Target, the CheW protein from Halanaerobium (possibly a single domain of it): MATTQERLDLDDAKNQNGKKHGQTQYIVFNIGEEEYGIEIEYTREIIKSAQITNVPNTDEHVVGVINLRGIIVPVVDLHSRFEIDQDSGSFDEDEQRTITVEVNNMLLGIQVDHIEGIVWLEEDSITPAPDVESNLRQDYLRGVCARDEDHLLILLDLEKTLFTQ

Starting design, a 68-residue minibinder: PKPEDMTYAELFQKFVENAKENPVEVLDPDGKEYPSGLEDYSPEEWEELKEQFEDLLEFLGFKPKEEQ

Predicted starting complex, target first:
Amino acid sequence: MATTQERLDLDDAKNQNGKKHGQTQYIVFNIGEEEYGIEIEYTREIIKSAQITNVPNTDEHVVGVINLRGIIVPVVDLHSRFEIDQDSGSFDEDEQRTITVEVNNMLLGIQVDHIEGIVWLEEDSITPAPDVESNLRQDYLRGVCARDEDHLLILLDLEKTLFTQ
Amino acid sequence: PKPEDMTYAELFQKFVENAKENPVEVLDPDGKEYPSGLEDYSPEEWEELKEQFEDLLEFLGFKPKEEQ
Repeated sequence: MATTQERLDLDDAKNQNGKKHGQTQYIVFNIGEEEYGIEIEYTREIIKSAQITNVPNTDEHVVGVINLRGIIVPVVDLHSRFEIDQDSGSFDEDEQRTITVEVNNMLLGIQVDHIEGIVWLEEDSITPAPDVESNLRQDYLRGVCARDEDHLLILLDLEKTLFTQ
Repeated sequence: PKPEDMTYAELFQKFVENAKENPVEVLDPDGKEYPSGLEDYSPEEWEELKEQFEDLLEFLGFKPKEEQ
């Protein structure tokens, strides 16, 4: 289960839309050893574990679907899209979570290896995607933010990450 | 059979069984598991759910085994 702090932080962010005076709030998570962020405004729920009904298709990032209170929610895993080996992470399997997001009036779940937490970022602290030196395709990035001298947070453009071929 | 060898009907039945037997654990203020939400569907509601399921799977690129 996620910690009590994760639950409290998410509830507060949703009530405030995750925005105030030059700052935007992000949920921070891991795929492999890298940290990623998405704007809290797009998030809905965190699911600790769900039995996914596997759906075979040609798109490698789609895992399957789940039922969330009568809503059919597709679940994606971004390892292959980010060219990260499924086995390269250092997190225990019981730390895996599914973050549900709503984009383009569609609810999707994103499987992540671990949730670090929720942070406020100054918009001025974000290096825009065209200036980023990263292994990720430029299409998926909103930008990057250095959280400290040795730690880089990769901010995703959620629509492009989820719906680009 | 493997999922790629299934019809829409077979896959939908598996989805429904899974949803009822394995409710998701959602992290909310109550910390409670929720019921599936499928308990009292009318025949019309079941047909709508099935259509939504098939439409979503088609959107995701699923190609079912043809029924004979």

The site on CheW combined an exposed strand, around Ile46 and Lys48, with a largely nonpolar surface that included Val55, Pro56, Val65, Ile72 and Pro74. The starting binder paired its first strand with the target's strand and laid two helices over that surface. All structures and effects on binding described here were computed by a prediction model, and none was measured in a laboratory.

Predicted binding deteriorated after Glu4 to Met and Ala19 to His. In the parent sequence (the best design so far), loop residue Glu4 lay against target Pro56, and Ala19 in the first helix met target Asn67. The variant could not be placed reliably on the target. Histidine may have been too bulky beside Asn67, but the two changes were not separated.

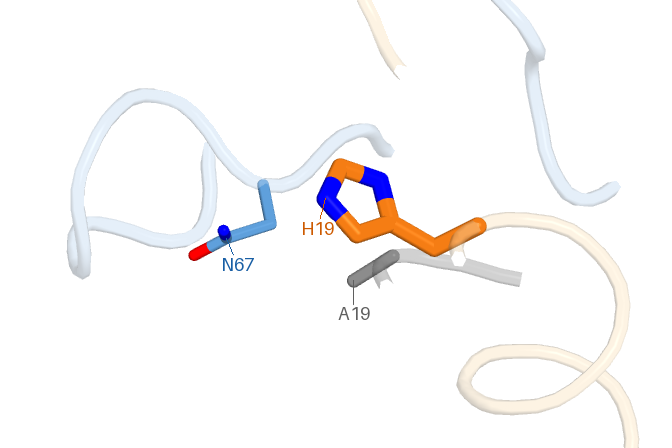
Ala19 to His beside target Asn67, with the old side chain in gray, the new one in orange and the target in blue. Dashes in these pictures mark polar contacts in a single prediction; the text counts only contacts that most of the models share.

The variant with Ser36 to Asp and Phe62 to Tyr performed worse than the parent sequence in the prediction. Ser36, in the second strand, had made backbone hydrogen bonds to target Asn67 and Gly70, while loop residue Phe62 covered target Val55 and Pro56. No dependable binding mode emerged. One possible cause was the tyrosine hydroxyl, a polar group arriving at a nonpolar patch.

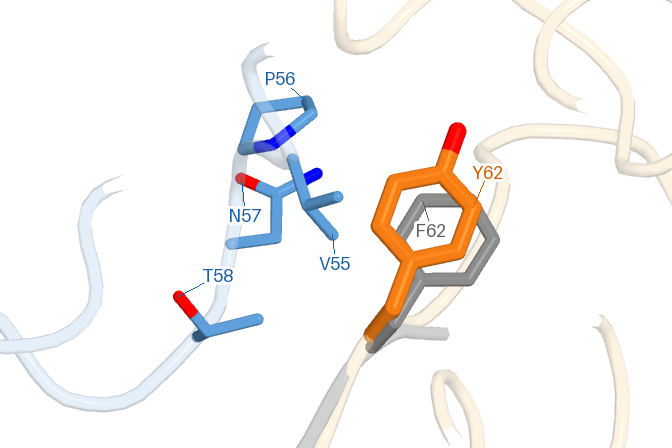
Phe62 to Tyr, with target Val55, Pro56, Asn57 and Thr58.

Leu27 to Ser together with Leu49 to Phe appeared beneficial to predicted binding, and both were carried forward. In the first strand, Ser27 kept the backbone hydrogen bond to target Ile46 but gave up leucine's contact with Lys48. In the second helix, Phe49 reached target Gly70 as well as Ile72, and elsewhere binder Val24 picked up target Leu68. The broader ring plausibly covered the surface around Ile72 better, although this pair alone could not assign the credit.

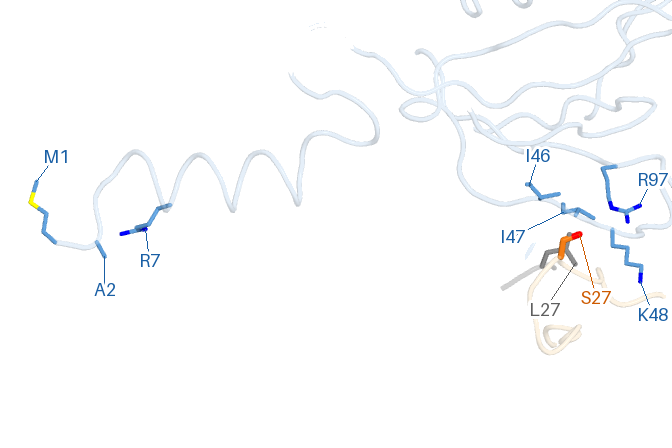
Leu27 to Ser, with target residues including Ile46, Ile47 and Lys48.

For Asn18 to Met with Gly61 to Leu, predicted binding was sharply down. From the first helix, Asn18 had hydrogen-bonded to target Thr53 and the backbone of Gln51, whereas loop residue Gly61 only grazed target Asn57 and Thr58. The model found no convincing complex. Methionine cannot reproduce an amide's hydrogen bonds, a likely cost, though losing a flexible glycine could also have strained the loop.

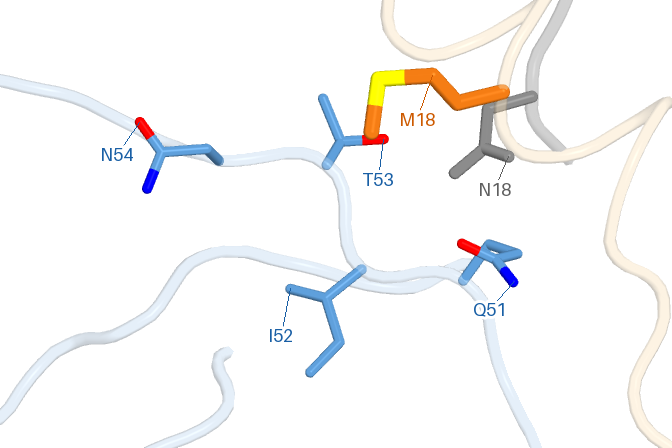
Asn18 to Met near target Gln51 and Thr53, with the variant overlaid on the earlier design's pose.

The Phe49 to Thr change hurt modelled binding badly. Where the ring had rested on target Gly70 and Ile72, threonine scarcely reached Ile72. Other contacts shifted too: binder Asn18 no longer packed against target Gln51, while binder Asn22 and Val24 gained contacts there. The result suggested that a small, polar side chain left this hydrophobic spot poorly covered.

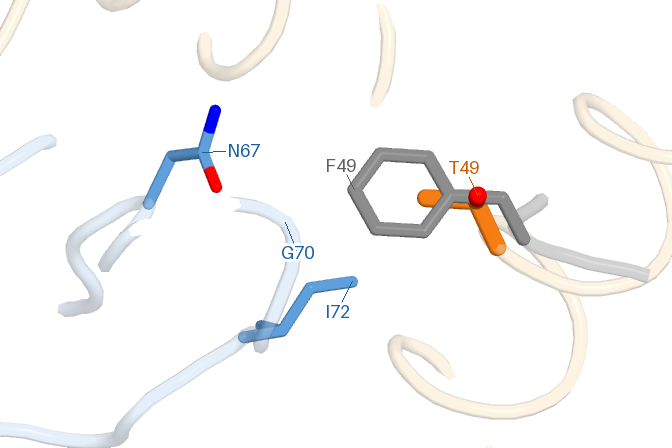
Phe49 to Thr, with target Asn67, Gly70 and Ile72.

Computed binding improved after Pro35 to Leu, which joined the parent sequence. Proline in the second strand had just brushed target Arg69, and leucine made no lasting contact, so local contacts did not explain the gain. Elsewhere, binder Val24 met target Ala50, Val26 met target Glu45, and Glu33 formed a salt bridge with target Lys48, while some packing against target Ile46, Asn67 and Leu68 was lost. Removing proline's backbone constraint may have let the strands settle differently.

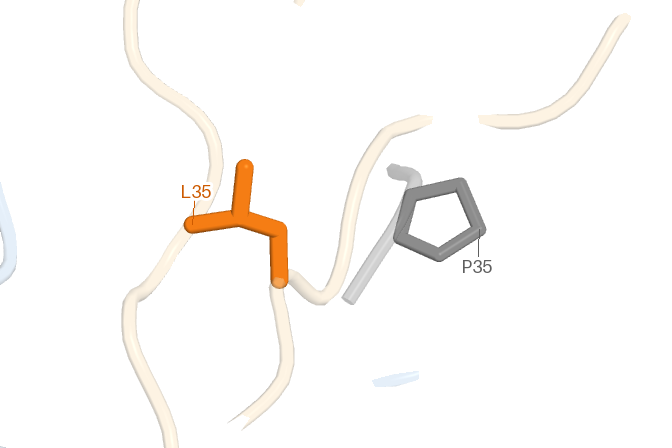
Pro35 to Leu, with the old binder overlaid on the new pose.

The variant with Phe15 to Gln and Glu33 to Gln was predicted to perform far worse than the parent sequence. Phe15, in the first helix, had nestled among target Thr53, Val65, Ile66, Asn67 and Ile72, and Glu33 had paired with target Lys48. The variant had no trustworthy placement. Losing the aromatic anchor was probably the greater harm, but the charge was removed at the same time.

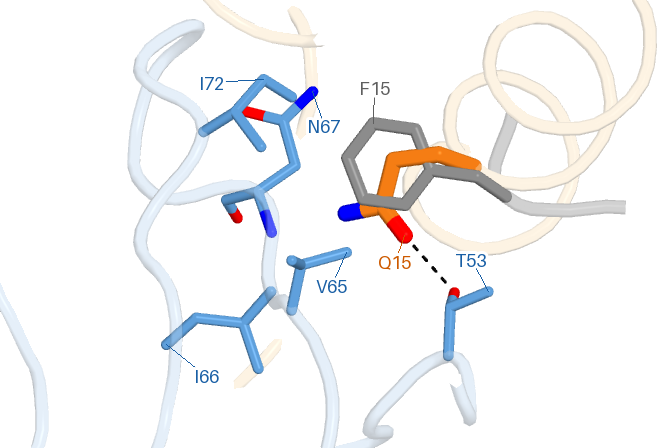
Phe15 to Gln, with target Thr53, Val65, Ile66, Asn67 and Ile72.

Leu11 to Tyr with Ser36 to Phe appeared strongly detrimental to predicted binding. Leu11 in the first helix had made only glancing contact, whereas tyrosine hydrogen-bonded to the backbone of target Asn54 and leaned on Pro56. Ser36, by now hydrogen-bonded to the backbone of target Arg69, gave way to a ring that simply lay against that residue. The lost bond or the added bulk may have outweighed the new contacts.

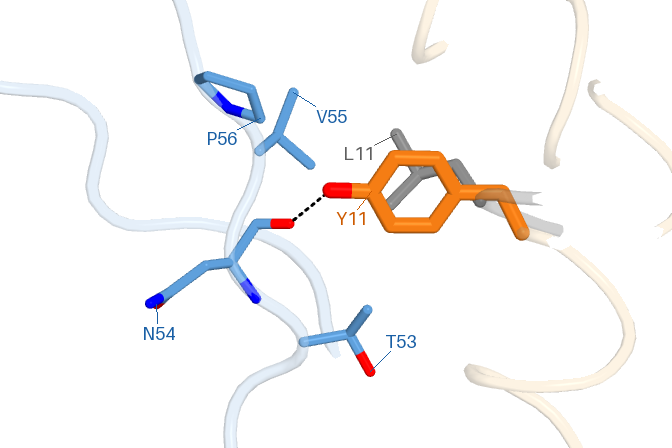
Leu11 to Tyr, with target Thr53, Asn54, Val55 and Pro56.

For Tyr34 to His with Gly37 to Tyr, predicted binding was flat, and neither was kept. Strand residue 34 lost a faint contact with target Glu45, and loop residue 37 stayed at the fringe of target Asn67 despite its new ring. Binder Glu25 gained a hydrogen bond to target Ser49 without evident benefit.

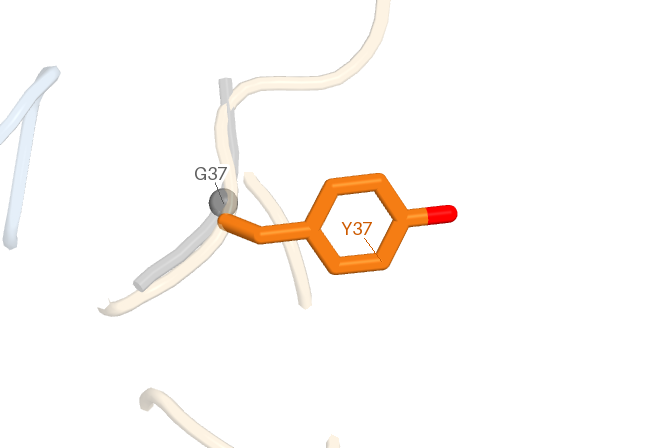
Gly37 to Tyr, with no target residue near enough to be drawn.

The Gln13 to Glu change was neutral for computed binding and was not adopted. Neither side chain at this position in the first helix engaged the target consistently, which probably explained why the added charge mattered little.

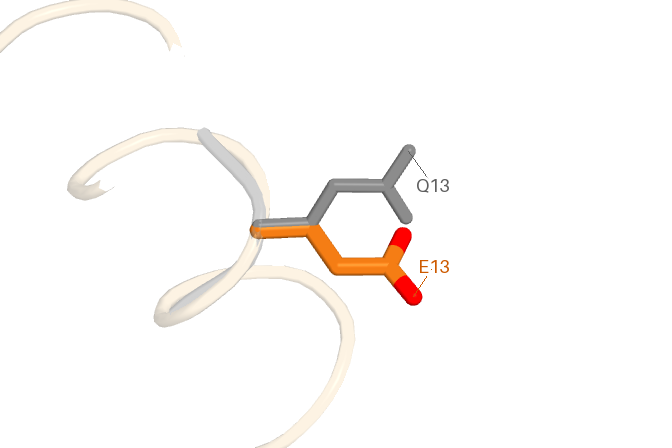
Gln13 to Glu, with no target residue close enough to show.

Predicted binding remained comparable after Pro3 to Tyr and Phe59 to Asn, so the parent sequence stood. Tyrosine took over proline's contact with target Pro56 in the N-terminal loop, while Asn59 in the second helix let go of target Met106. Binder Glu25 also stopped packing against target Lys48, and the Glu33 salt bridge disappeared. These contacts seemed dispensable, unless the tyrosine compensated for them.

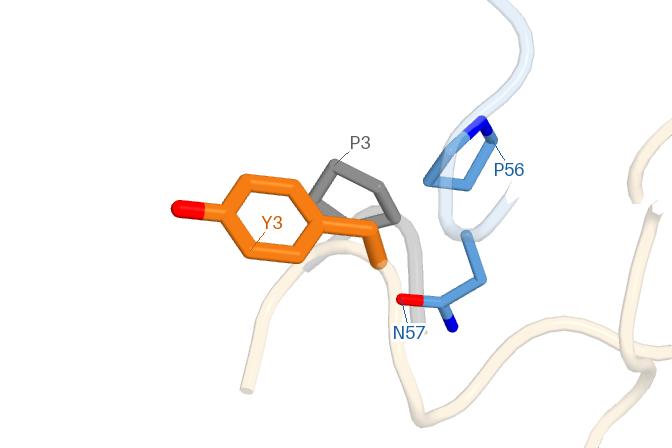
Pro3 to Tyr near target Pro56 and Asn57, with the old binder overlaid on the new pose.

The Phe49 to Leu variant performed worse than the parent sequence in the model. Leucine held on to target Ile72 but not Gly70, and new contacts from binder Glu4 to target Pro56 and binder Pro29 to target Arg44 did not make up the difference. This reversal isolated one half of the earlier pair and, with the threonine result, pointed to a preference for a large hydrophobic side chain.

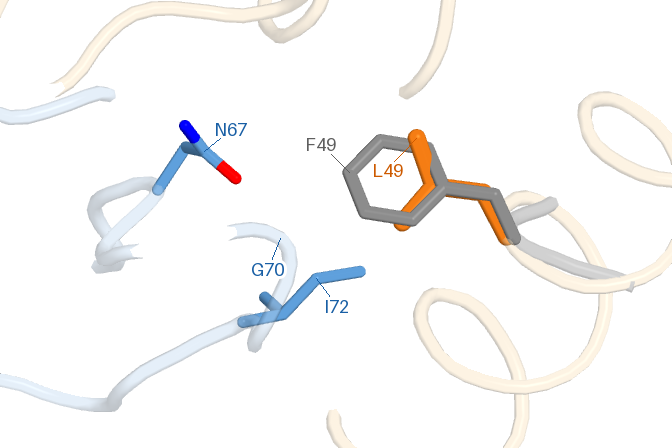
Phe49 to Leu, with target Asn67, Gly70 and Ile72.

Lys14 to Gln with Asn18 to Phe appeared highly detrimental to modelled binding. Lys14 in the first helix had only skimmed target Thr53, while Asn18 supplied the hydrogen bonds to target Gln51 and Thr53. No reliable complex was obtained. As with methionine, a nonpolar replacement probably left those polar partners unsatisfied, although Asn18 was never changed alone.

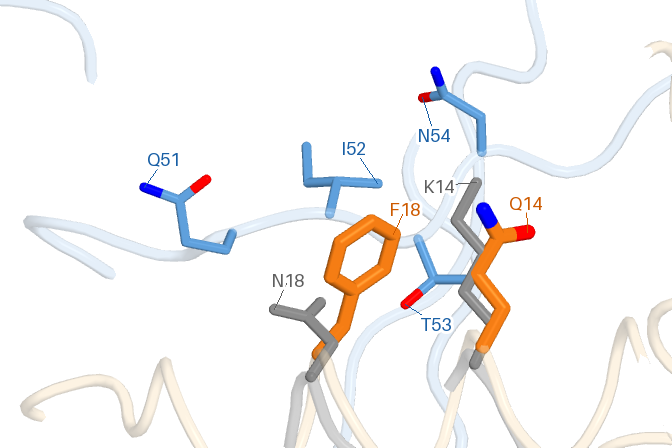
Asn18 to Phe and Lys14 to Gln near target Gln51 and Thr53, with the variant overlaid on the earlier design's pose.

For Ser27 to Thr, computed binding was flat, and serine stayed. Both residues made the backbone hydrogen bond to target Ile46, which needs no particular side chain. Binder Glu33 lost its salt bridge to target Lys48, and binder Phe49 its contact with target Gly70, suggesting that neither interaction was decisive.

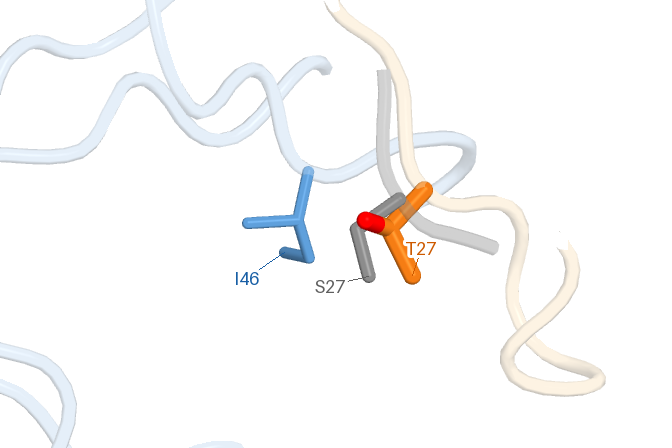
Ser27 to Thr beside target Ile46.

Changing Pro29 to Lys and Ser36 to Asp helped predicted binding, and both were carried forward. Loop residue 29 went from no stable contact to a light touch on target Arg44. Asp36 kept the hydrogen bond to the backbone of target Arg69, a role suited to a carboxylate, and added packing against Leu68. Either change could have been responsible. The earlier setback with Asp36 may therefore have reflected its partner, Tyr62, or the different parent sequence.

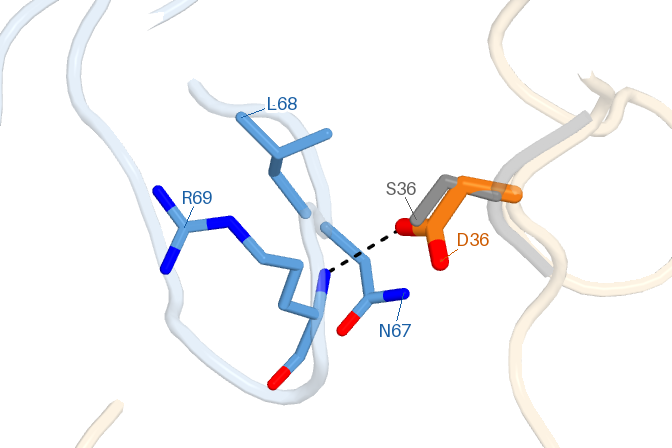
Ser36 to Asp, with target Asn67, Leu68 and Arg69.

Modelled binding deteriorated greatly after Pro3 to Met and Pro23 to His. Methionine preserved the contact with target Pro56, while residue 23, in the loop before the first strand, lost its slight contact with target Ser49. Next to it, binder Val24 came away from target Ile47 and Ala50, and Glu25 lost its backbone hydrogen bond to target Lys48, although contacts were gained at target Thr53 and Asn67. Since position 3 had tolerated tyrosine, the likelier explanation was that Pro23 helped hold the strand in place.

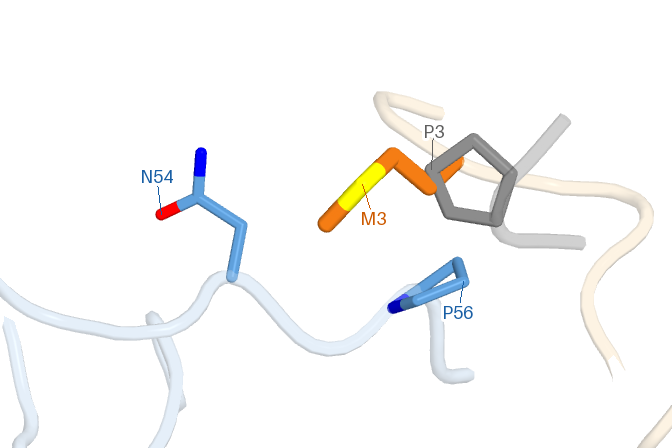
Pro3 to Met, with target Asn54 and Pro56.

The variant with Ala19 to Lys and Lys63 to Leu was predicted to perform far worse than the parent sequence. Ala19 had lain just within reach of target Asn67, as had loop residue Lys63 of target Asn57, and the variant could not be positioned with confidence. Such faint contacts explained little, but the result echoed the histidine variant and hinted at limited room at position 19.

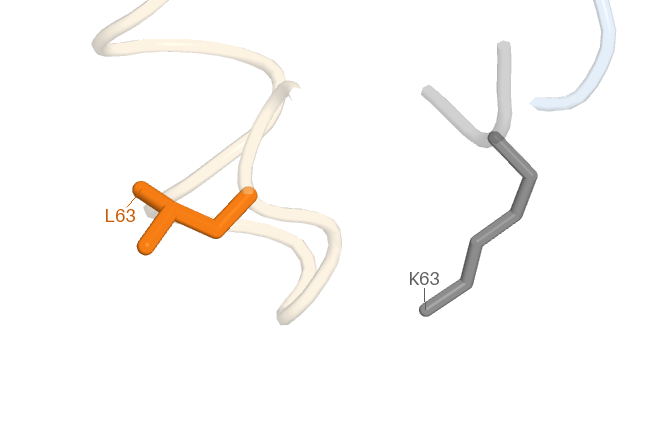
Lys63 to Leu, with the variant overlaid on the earlier design's pose.

The best design carried Leu27 to Ser, Pro29 to Lys, Pro35 to Leu, Ser36 to Asp and Leu49 to Phe. It was predicted to bind far better than the starting design, with a confidently modelled interface.

Final sequence: PKPEDMTYAELFQKFVENAKENPVEVSDKDGKEYLDGLEDYSPEEWEEFKEQFEDLLEFLGFKPKEEQ

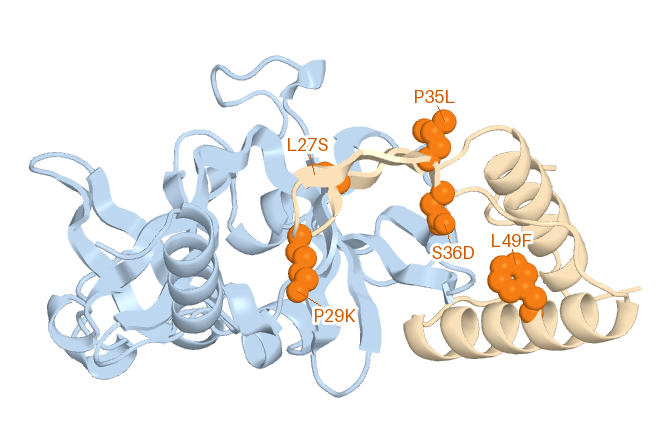
The whole final complex, with the target in pale blue, the binder in pale orange and the side chains that differ from the start as orange spheres.

The predictions favored a binder that covered CheW's nonpolar surface with large hydrophobic side chains. The clearest case was Phe49 over target Ile72, supported by single changes. Phe15 near target Val65 and Ile72 also seemed important, and binder Phe53, Leu56, Leu57, Leu60 and Phe62 completed the cover, though none was tested alone. Around this core, the favored design placed short polar side chains against the target's hydrogen-bonding groups: Asn18 at target Gln51 and Thr53, and Asp36 at the backbone of target Arg69. Binder residues 25 and 27 paired through their backbones with the target strand, and serine or threonine served about equally at 27.

The predictions argued against shrinking position 49 and, less certainly because the changes came in pairs, against a polar residue at 15, a nonpolar one at 18, bulk at 19 or 36, and replacing Pro23. They were largely indifferent to the changes tried at 13, 34 and 37, and to the salt bridge with target Lys48.